Designing an antibody against a DUF951 protein

The target is a DUF951 domain-containing protein from Veillonellaceae: MKFIQFRIGDIVQMKKKHPCGSQEWEVLQLGSDMRIKCRGCGHIVLIPRPKFLKGAKKVLNRDVTKDTPLAERSEESTEG

The starting antibody Fv, numbered sequentially along its heavy (H:) and light (L:) chains, is: VH: QVQLVQSGAEVKKPGSSVKVSCKASGYEIKKFPTHWVRQAPGQGLEWMGEILLAWGTTDYNQRFKGRVTITADESTSTAYMELSSLRSEDTAVYYCARVEKYLPSGFEIWGQGTLVTVSS VL: DIVMTQTPLSLSVTPGQPASISCRSSQSVQVSKRTTYLHWYLQKPGQSPQLLIYEASKRASGVPDRFSGSGSGTDFTLKISRVEAEDVGVYYCMQDLEIAITFGQGTKLEIK

Co-folded model of the target and the binder:
């Protein structure tokens, strides 16, 4: 997912199932560690951002293809 | 269908320990967090901690971290909460609880509670 | 830890009259416009707590529609449109946004 900036409140499908059987996690806090909550059983974990990005498959509750103008504008407008 | 059934009431002396059990039926206990909440007489609810056995994780309220141990046994489908160095202030009803599957939104499933009385 | 503060702590209501209970959190428990980790419980005398309202405004299974929840961010309200005798007990708000779960102090509802 090239241009996805994850946001608080995103429901993210992860590649691996949680023990309860769910693959869906809500992003509660962003940063170098991500705080995410399992939508199947409520388990909350802190996960390093690189590990989260590697494990994320898609965002389920937001059309990320329409909502990257800031990231796209920043890349295009950096006059470089 | 999903049930949590707790062990019976206990009377303990100060300085001893108590271990309350919570037997789960209708699901695999290792796959869901089991939470413990207590309530002193006439007082509010206080979260003590949780265990998720399949990930090998426990989390404790810092207020109890040195005195509380939460465990679970997959073979008996039972979670346990042990509170050590008991004081009279630990007199309370102790509950186990969990969320409903795919509704991770508060505790819909509660045990019946276990009264622990600490008196000299 | 997120501190949950309820007002009032005690409420005496004539049957058939409305009741309203406020809960304030020390920081936002709302993650997005559709996800709020604020829940309401009723504990009837001698019973375990029962979930009434989850995610601020959604009624749990079997809860009568005279119970409603509202609010956002840090300020939440539980309303009972017409109090019945069976509504007696202690009402608690709770957050589970953080690993350290916290409850409000409780609001005791009595019939006068």

All structures and binding outcomes here are computed predictions, not measurements.

Should we worry about a candidate combining H:L52R, H:K101Q and L:T35K? H:Leu52 rests against the target's His43 (target residues carry no prefix), H:Lys101 grazes Cys20 and Gly40, and L:Thr35 hydrogen-bonds to Glu26. Yes, binding is predicted to worsen greatly, so the starting design remains the current lead. No reliable pose emerges, and no single replacement can be blamed.

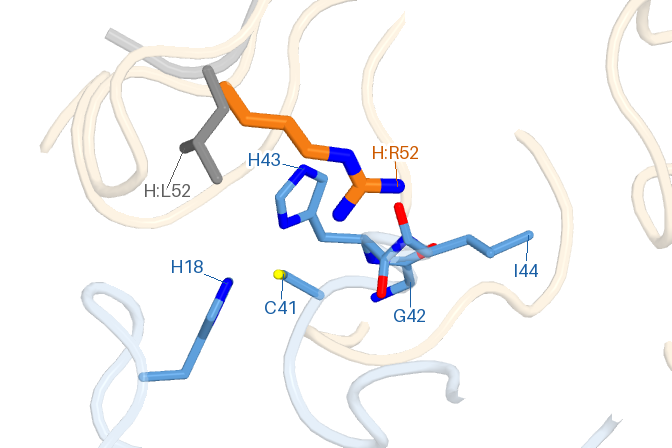
H:L52R is overlaid on the earlier pose near His18 and His43, with the old side chain gray, the new one orange and target residues blue. The close-ups each come from a single predicted structure, whose polar contacts are dashed; the text counts only contacts that most of the models share.

What is the verdict on H:L52R with H:W55S and L:T35I? Besides the His43 and Glu26 contacts, this involves H:Trp55, which lies against His18, Pro19, Trp25, His43 and Val45. The set is predicted to be very detrimental. Its contacts are uncertain, but serine probably cannot cover the surface that a broad indole ring does.

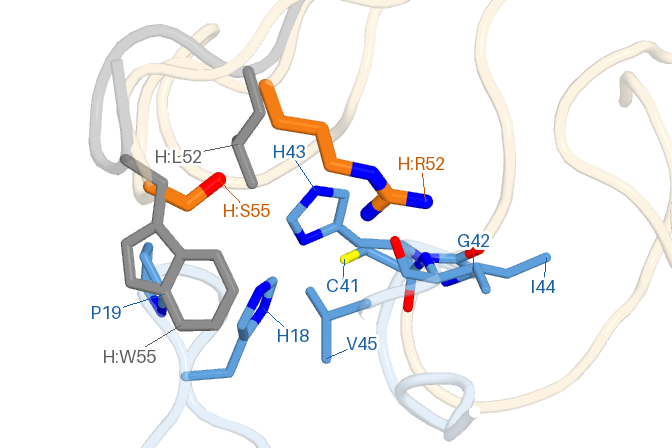
H:W55S and H:L52R are overlaid on the earlier pose near His18, Pro19, His43 and Val45.

Is H:V99L, which alters a valine nestled against Cys41, expected to give a stronger binder than the current lead? No, it is predicted to be much weaker. The complex has no dependable arrangement. Since leucine is also hydrophobic and only one carbon larger, the likely problem is fit.

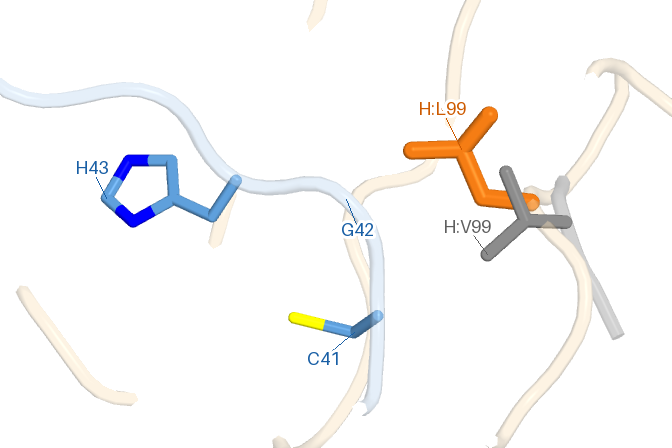
H:V99L is overlaid on the earlier pose beside Cys41, Gly42 and His43.

Does modelled binding drop with H:P104Y and L:E98Y? H:Pro104 leans on Arg39, while L:Glu98 only brushes Arg35 and Ile44. Yes, predicted binding drops. Two added aromatic rings may crowd the interface, though there is no trustworthy pose to confirm it.

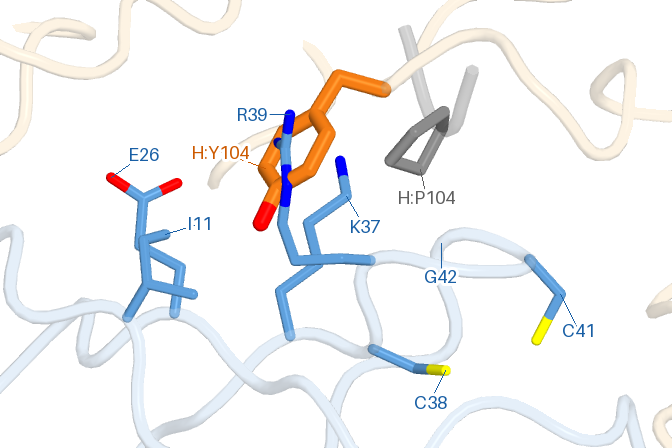
H:P104Y is overlaid on the earlier pose near Glu26, Lys37 and Arg39.

Would H:W55I, H:K101Q and L:I99Y be expected to mature affinity? The tryptophan covers the patch around Pro19 and His43, the lysine skims Cys20 and Gly40, and L:Ile99 meets Ile44. No, computed affinity erodes sharply. The antibody cannot be placed with confidence, and losing the indole is again one plausible cause.

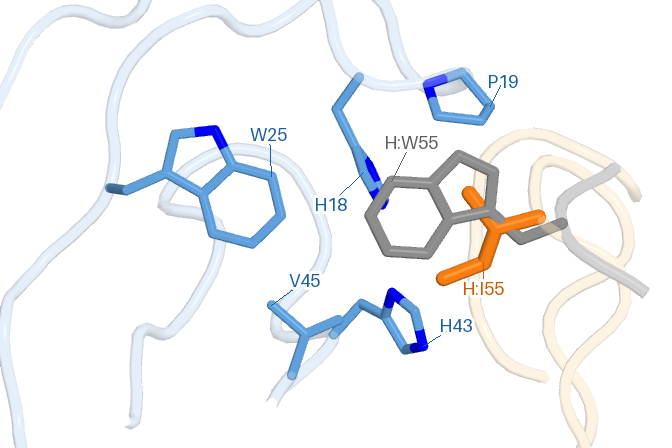
H:W55I is overlaid on the earlier pose among His18, Pro19, Trp25, His43 and Val45.

Is there cause for concern in H:P33H, L:S32I and L:I99V? H:Pro33 sits against Cys41 and His43, L:Ser32 lightly touches Gly9 and Glu26, and L:Ile99 contacts Ile44. Yes, binding is expected to worsen. With the pose unresolved, we can only suspect that histidine is too bulky or valine too short.

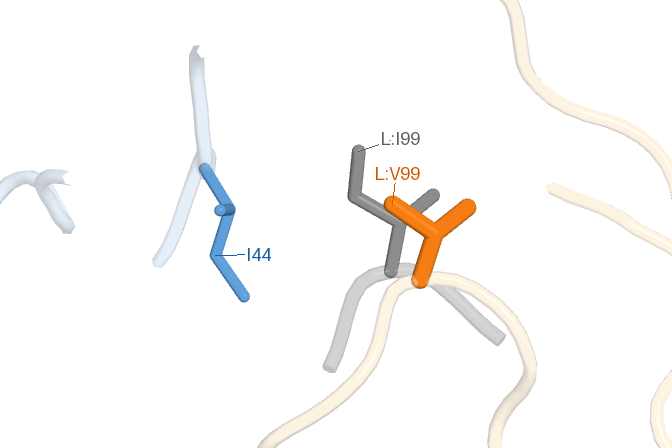
L:I99V is overlaid on the earlier pose next to Ile44.

How should we judge H:L52N, which changes only the leucine against His43? It is predicted to be detrimental. No clear pose results, but asparagine is close to leucine in size, which suggests that nonpolar character matters here.

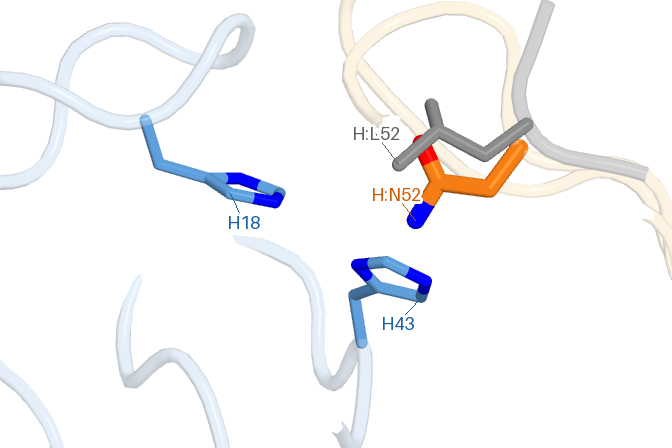
H:L52N is overlaid on the earlier pose beside His18 and His43.

Are H:P104G, L:R34Y and L:D96H together expected to make a stronger binder? H:Pro104 contacts Arg39, L:Arg34 hardly reaches Asn61, and L:Asp96 holds Lys37 through a salt bridge and a backbone hydrogen bond. Yes, this candidate is predicted to be much stronger, and it becomes the current lead with all three replacements.

L:His96 keeps the backbone bond, trades the salt bridge for a hydrogen bond and adds contact with Ile44. H:Gly104 just brushes Cys41 and Gly42, and L:Tyr34 has no consistent partner. Elsewhere, H:Lys31 gains a backbone hydrogen bond with Cys20 and H:Ser105 bonds to Lys37, while L:Val31 leaves Ile8. Removing proline may let the heavy-chain loop settle, but the credit belongs to the set.

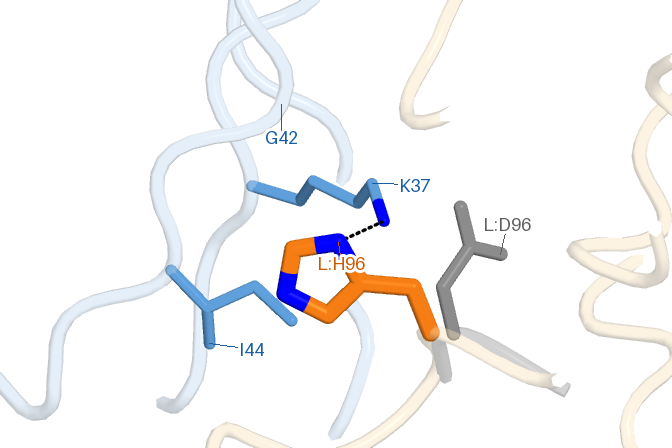
L:D96H is shown with Lys37, Gly42 and Ile44.

Does computed binding fall when H:L52T replaces the leucine beside His43 in this new background? Yes, predicted binding falls steeply. No pose is convincing, and the shorter, more polar threonine probably fails to supply leucine's packing.

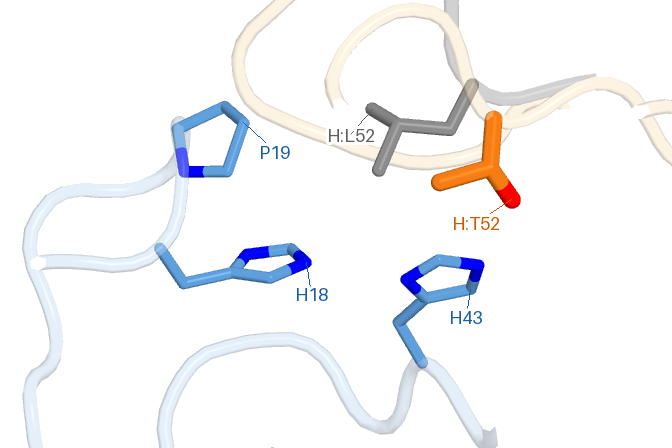
H:L52T is overlaid on the earlier pose near His18, Pro19 and His43.

Would H:Y102N with L:L97V be predicted to mature affinity? H:Tyr102 lies against Gly40 and bonds to it backbone to backbone, while L:Leu97 touches Leu28 and makes a backbone hydrogen bond to Arg35. Yes, modelled affinity improves, and both replacements join the current lead. The backbone bonds survive, but packing on Gly40 and Leu28 is lost at these positions, and H:Trp55 leaves Val45. These contacts do not explain the gain.

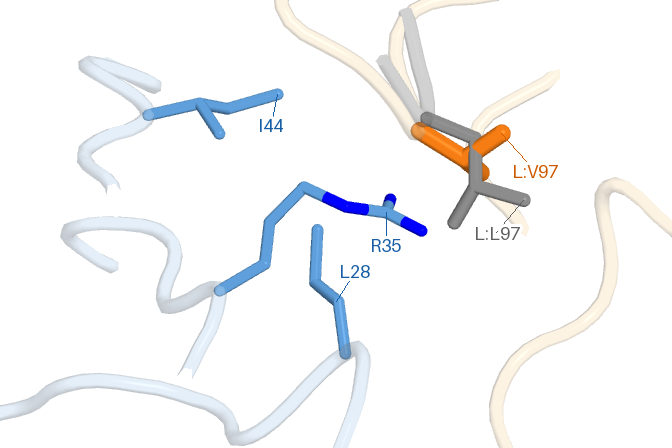
L:L97V is shown with Leu28, Arg35 and Ile44.

Need we worry about L:T35N together with the reversal L:V97L? The threonine touches and hydrogen-bonds to Glu26, and the valine's backbone bonds to Arg35. Yes, predicted binding is far worse. L:Asn35 keeps the Glu26 contacts, L:Leu97 regains Leu28, and packing grows elsewhere. However, L:Tyr37 loses its hydrogen bond to Arg39, and L:His96 loses one to Lys37. The polar network may be disturbed in a way that extra packing cannot repay.

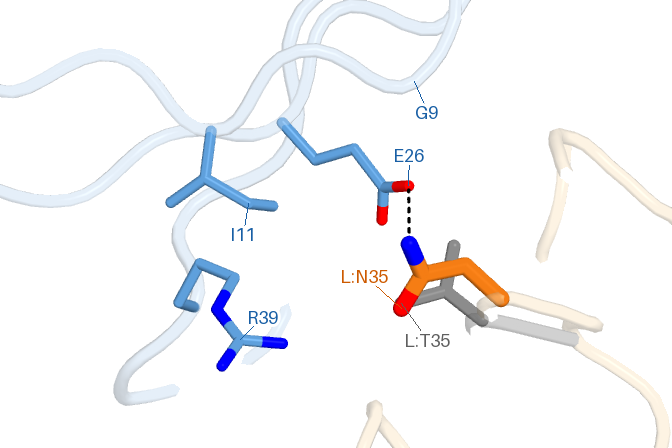
L:T35N is shown with Gly9, Ile11, Glu26 and Arg39.

What is the verdict on H:K101W, given that this lysine now hydrogen-bonds to the backbone of Cys20? The prediction is strongly detrimental. No reliable complex forms in the model, perhaps because a rigid, bulky ring cannot reproduce the reach of lysine's flexible amine.

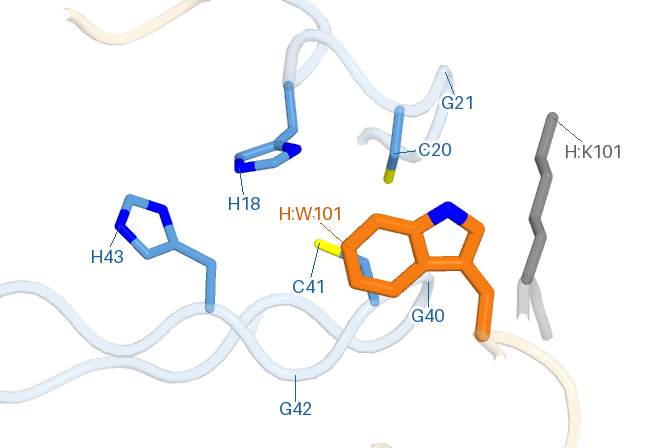
H:K101W is overlaid on the earlier pose near Cys20, Gly21 and Gly40.

Is the candidate with H:L52F and L:Y37T predicted to bind more strongly than the current lead? H:Leu52 now contacts His18 and His43, while L:Tyr37 hydrogen-bonds to Glu26 and Arg39 and lies against Glu26 and Lys37. No, it is computed to be far weaker. H:Phe52 adds Pro19, which H:Trp55 gives up while regaining Val45. L:Thr37 retains only Lys37, and L:His96 loses a hydrogen bond to that residue. Either the lost polar contacts or crowding of the tryptophan could be responsible.

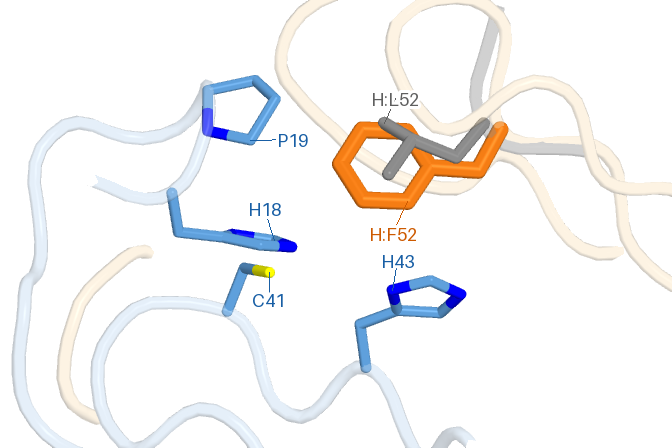
H:L52F is shown with His18, Pro19, Cys41 and His43.

Does modelled binding decline with H:W55T, H:T57L and H:V99Y? H:Trp55 covers His18, Pro19, Trp25 and His43, H:Thr57 grazes His43, and H:Val99 meets Cys41. Yes, predicted binding declines greatly. The pose shifts, none of the new residues holds a stable contact, and the bonds from H:Ser105 to Lys37 and L:Tyr37 to Arg39 disappear. This suggests that the original residues help position the whole antibody.

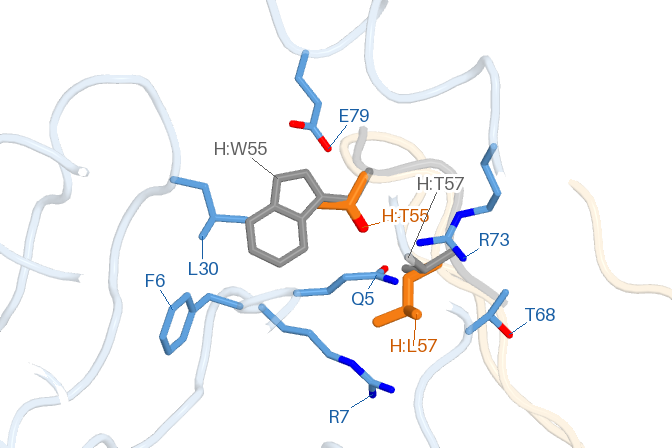
H:W55T and H:T57L are shown with the old binder overlaid on the new pose, near Gln5, Phe6, Arg7 and Leu30.

Is H:A54G, which removes a methyl group from a residue resting on Pro19, expected to be an affinity-maturing change? Yes, predicted affinity rises, and this candidate becomes the current lead. H:Gly54 scarcely touches Pro19, but H:Trp55 regains Val45 and H:Thr57 hydrogen-bonds to His43, although L:Tyr37 loses its bond to Arg39. Glycine probably gives the loop room or flexibility to seat its neighbours better.

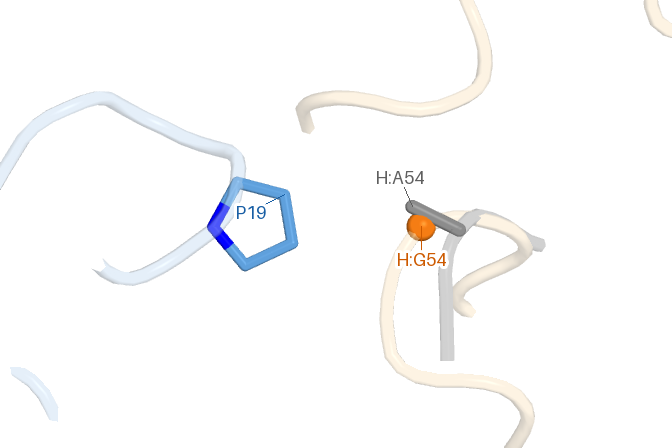
H:A54G is shown beside Pro19.

The best design overall carries H:A54G, H:Y102N, H:P104G, L:R34Y, L:D96H and L:L97V, and is predicted to bind far better than the start, with a confidently modelled interface. Its sequence is: VH: QVQLVQSGAEVKKPGSSVKVSCKASGYEIKKFPTHWVRQAPGQGLEWMGEILLGWGTTDYNQRFKGRVTITADESTSTAYMELSSLRSEDTAVYYCARVEKNLGSGFEIWGQGTLVTVSS VL: DIVMTQTPLSLSVTPGQPASISCRSSQSVQVSKYTTYLHWYLQKPGQSPQLLIYEASKRASGVPDRFSGSGSGTDFTLKISRVEAEDVGVYYCMQHVEIAITFGQGTKLEIK

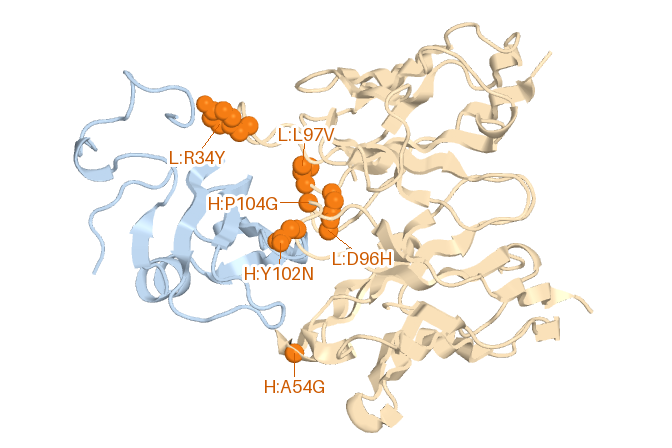
The final complex shows the target in pale blue and the binder in pale orange, with side chains that differ from the start as orange spheres.

So what does this target want? Around Pro19, Cys41 and His43, the predictions favor closely fitted nonpolar side chains: leucine at H:52, valine at H:99 and, judging from combined replacements, tryptophan at H:55 and proline at H:33. Glycine is favored at H:54, with H:Thr57 nearby to bond to His43. Around Glu26 and Lys37, they favor hydrogen-bonding partners in L:Thr35, L:Tyr37, L:His96 and H:Ser105, with L:Ile99 against Ile44, and the original salt bridge appears dispensable. H:102 and L:97 bond through their backbones and accept smaller side chains together.

The predictions argue against polar residues at H:52, extra bulk at H:99 or H:101 and, less directly, shrinking H:Trp55 or L:Tyr37. Every improving candidate makes at least one side chain smaller while leaving those two aromatic residues in place.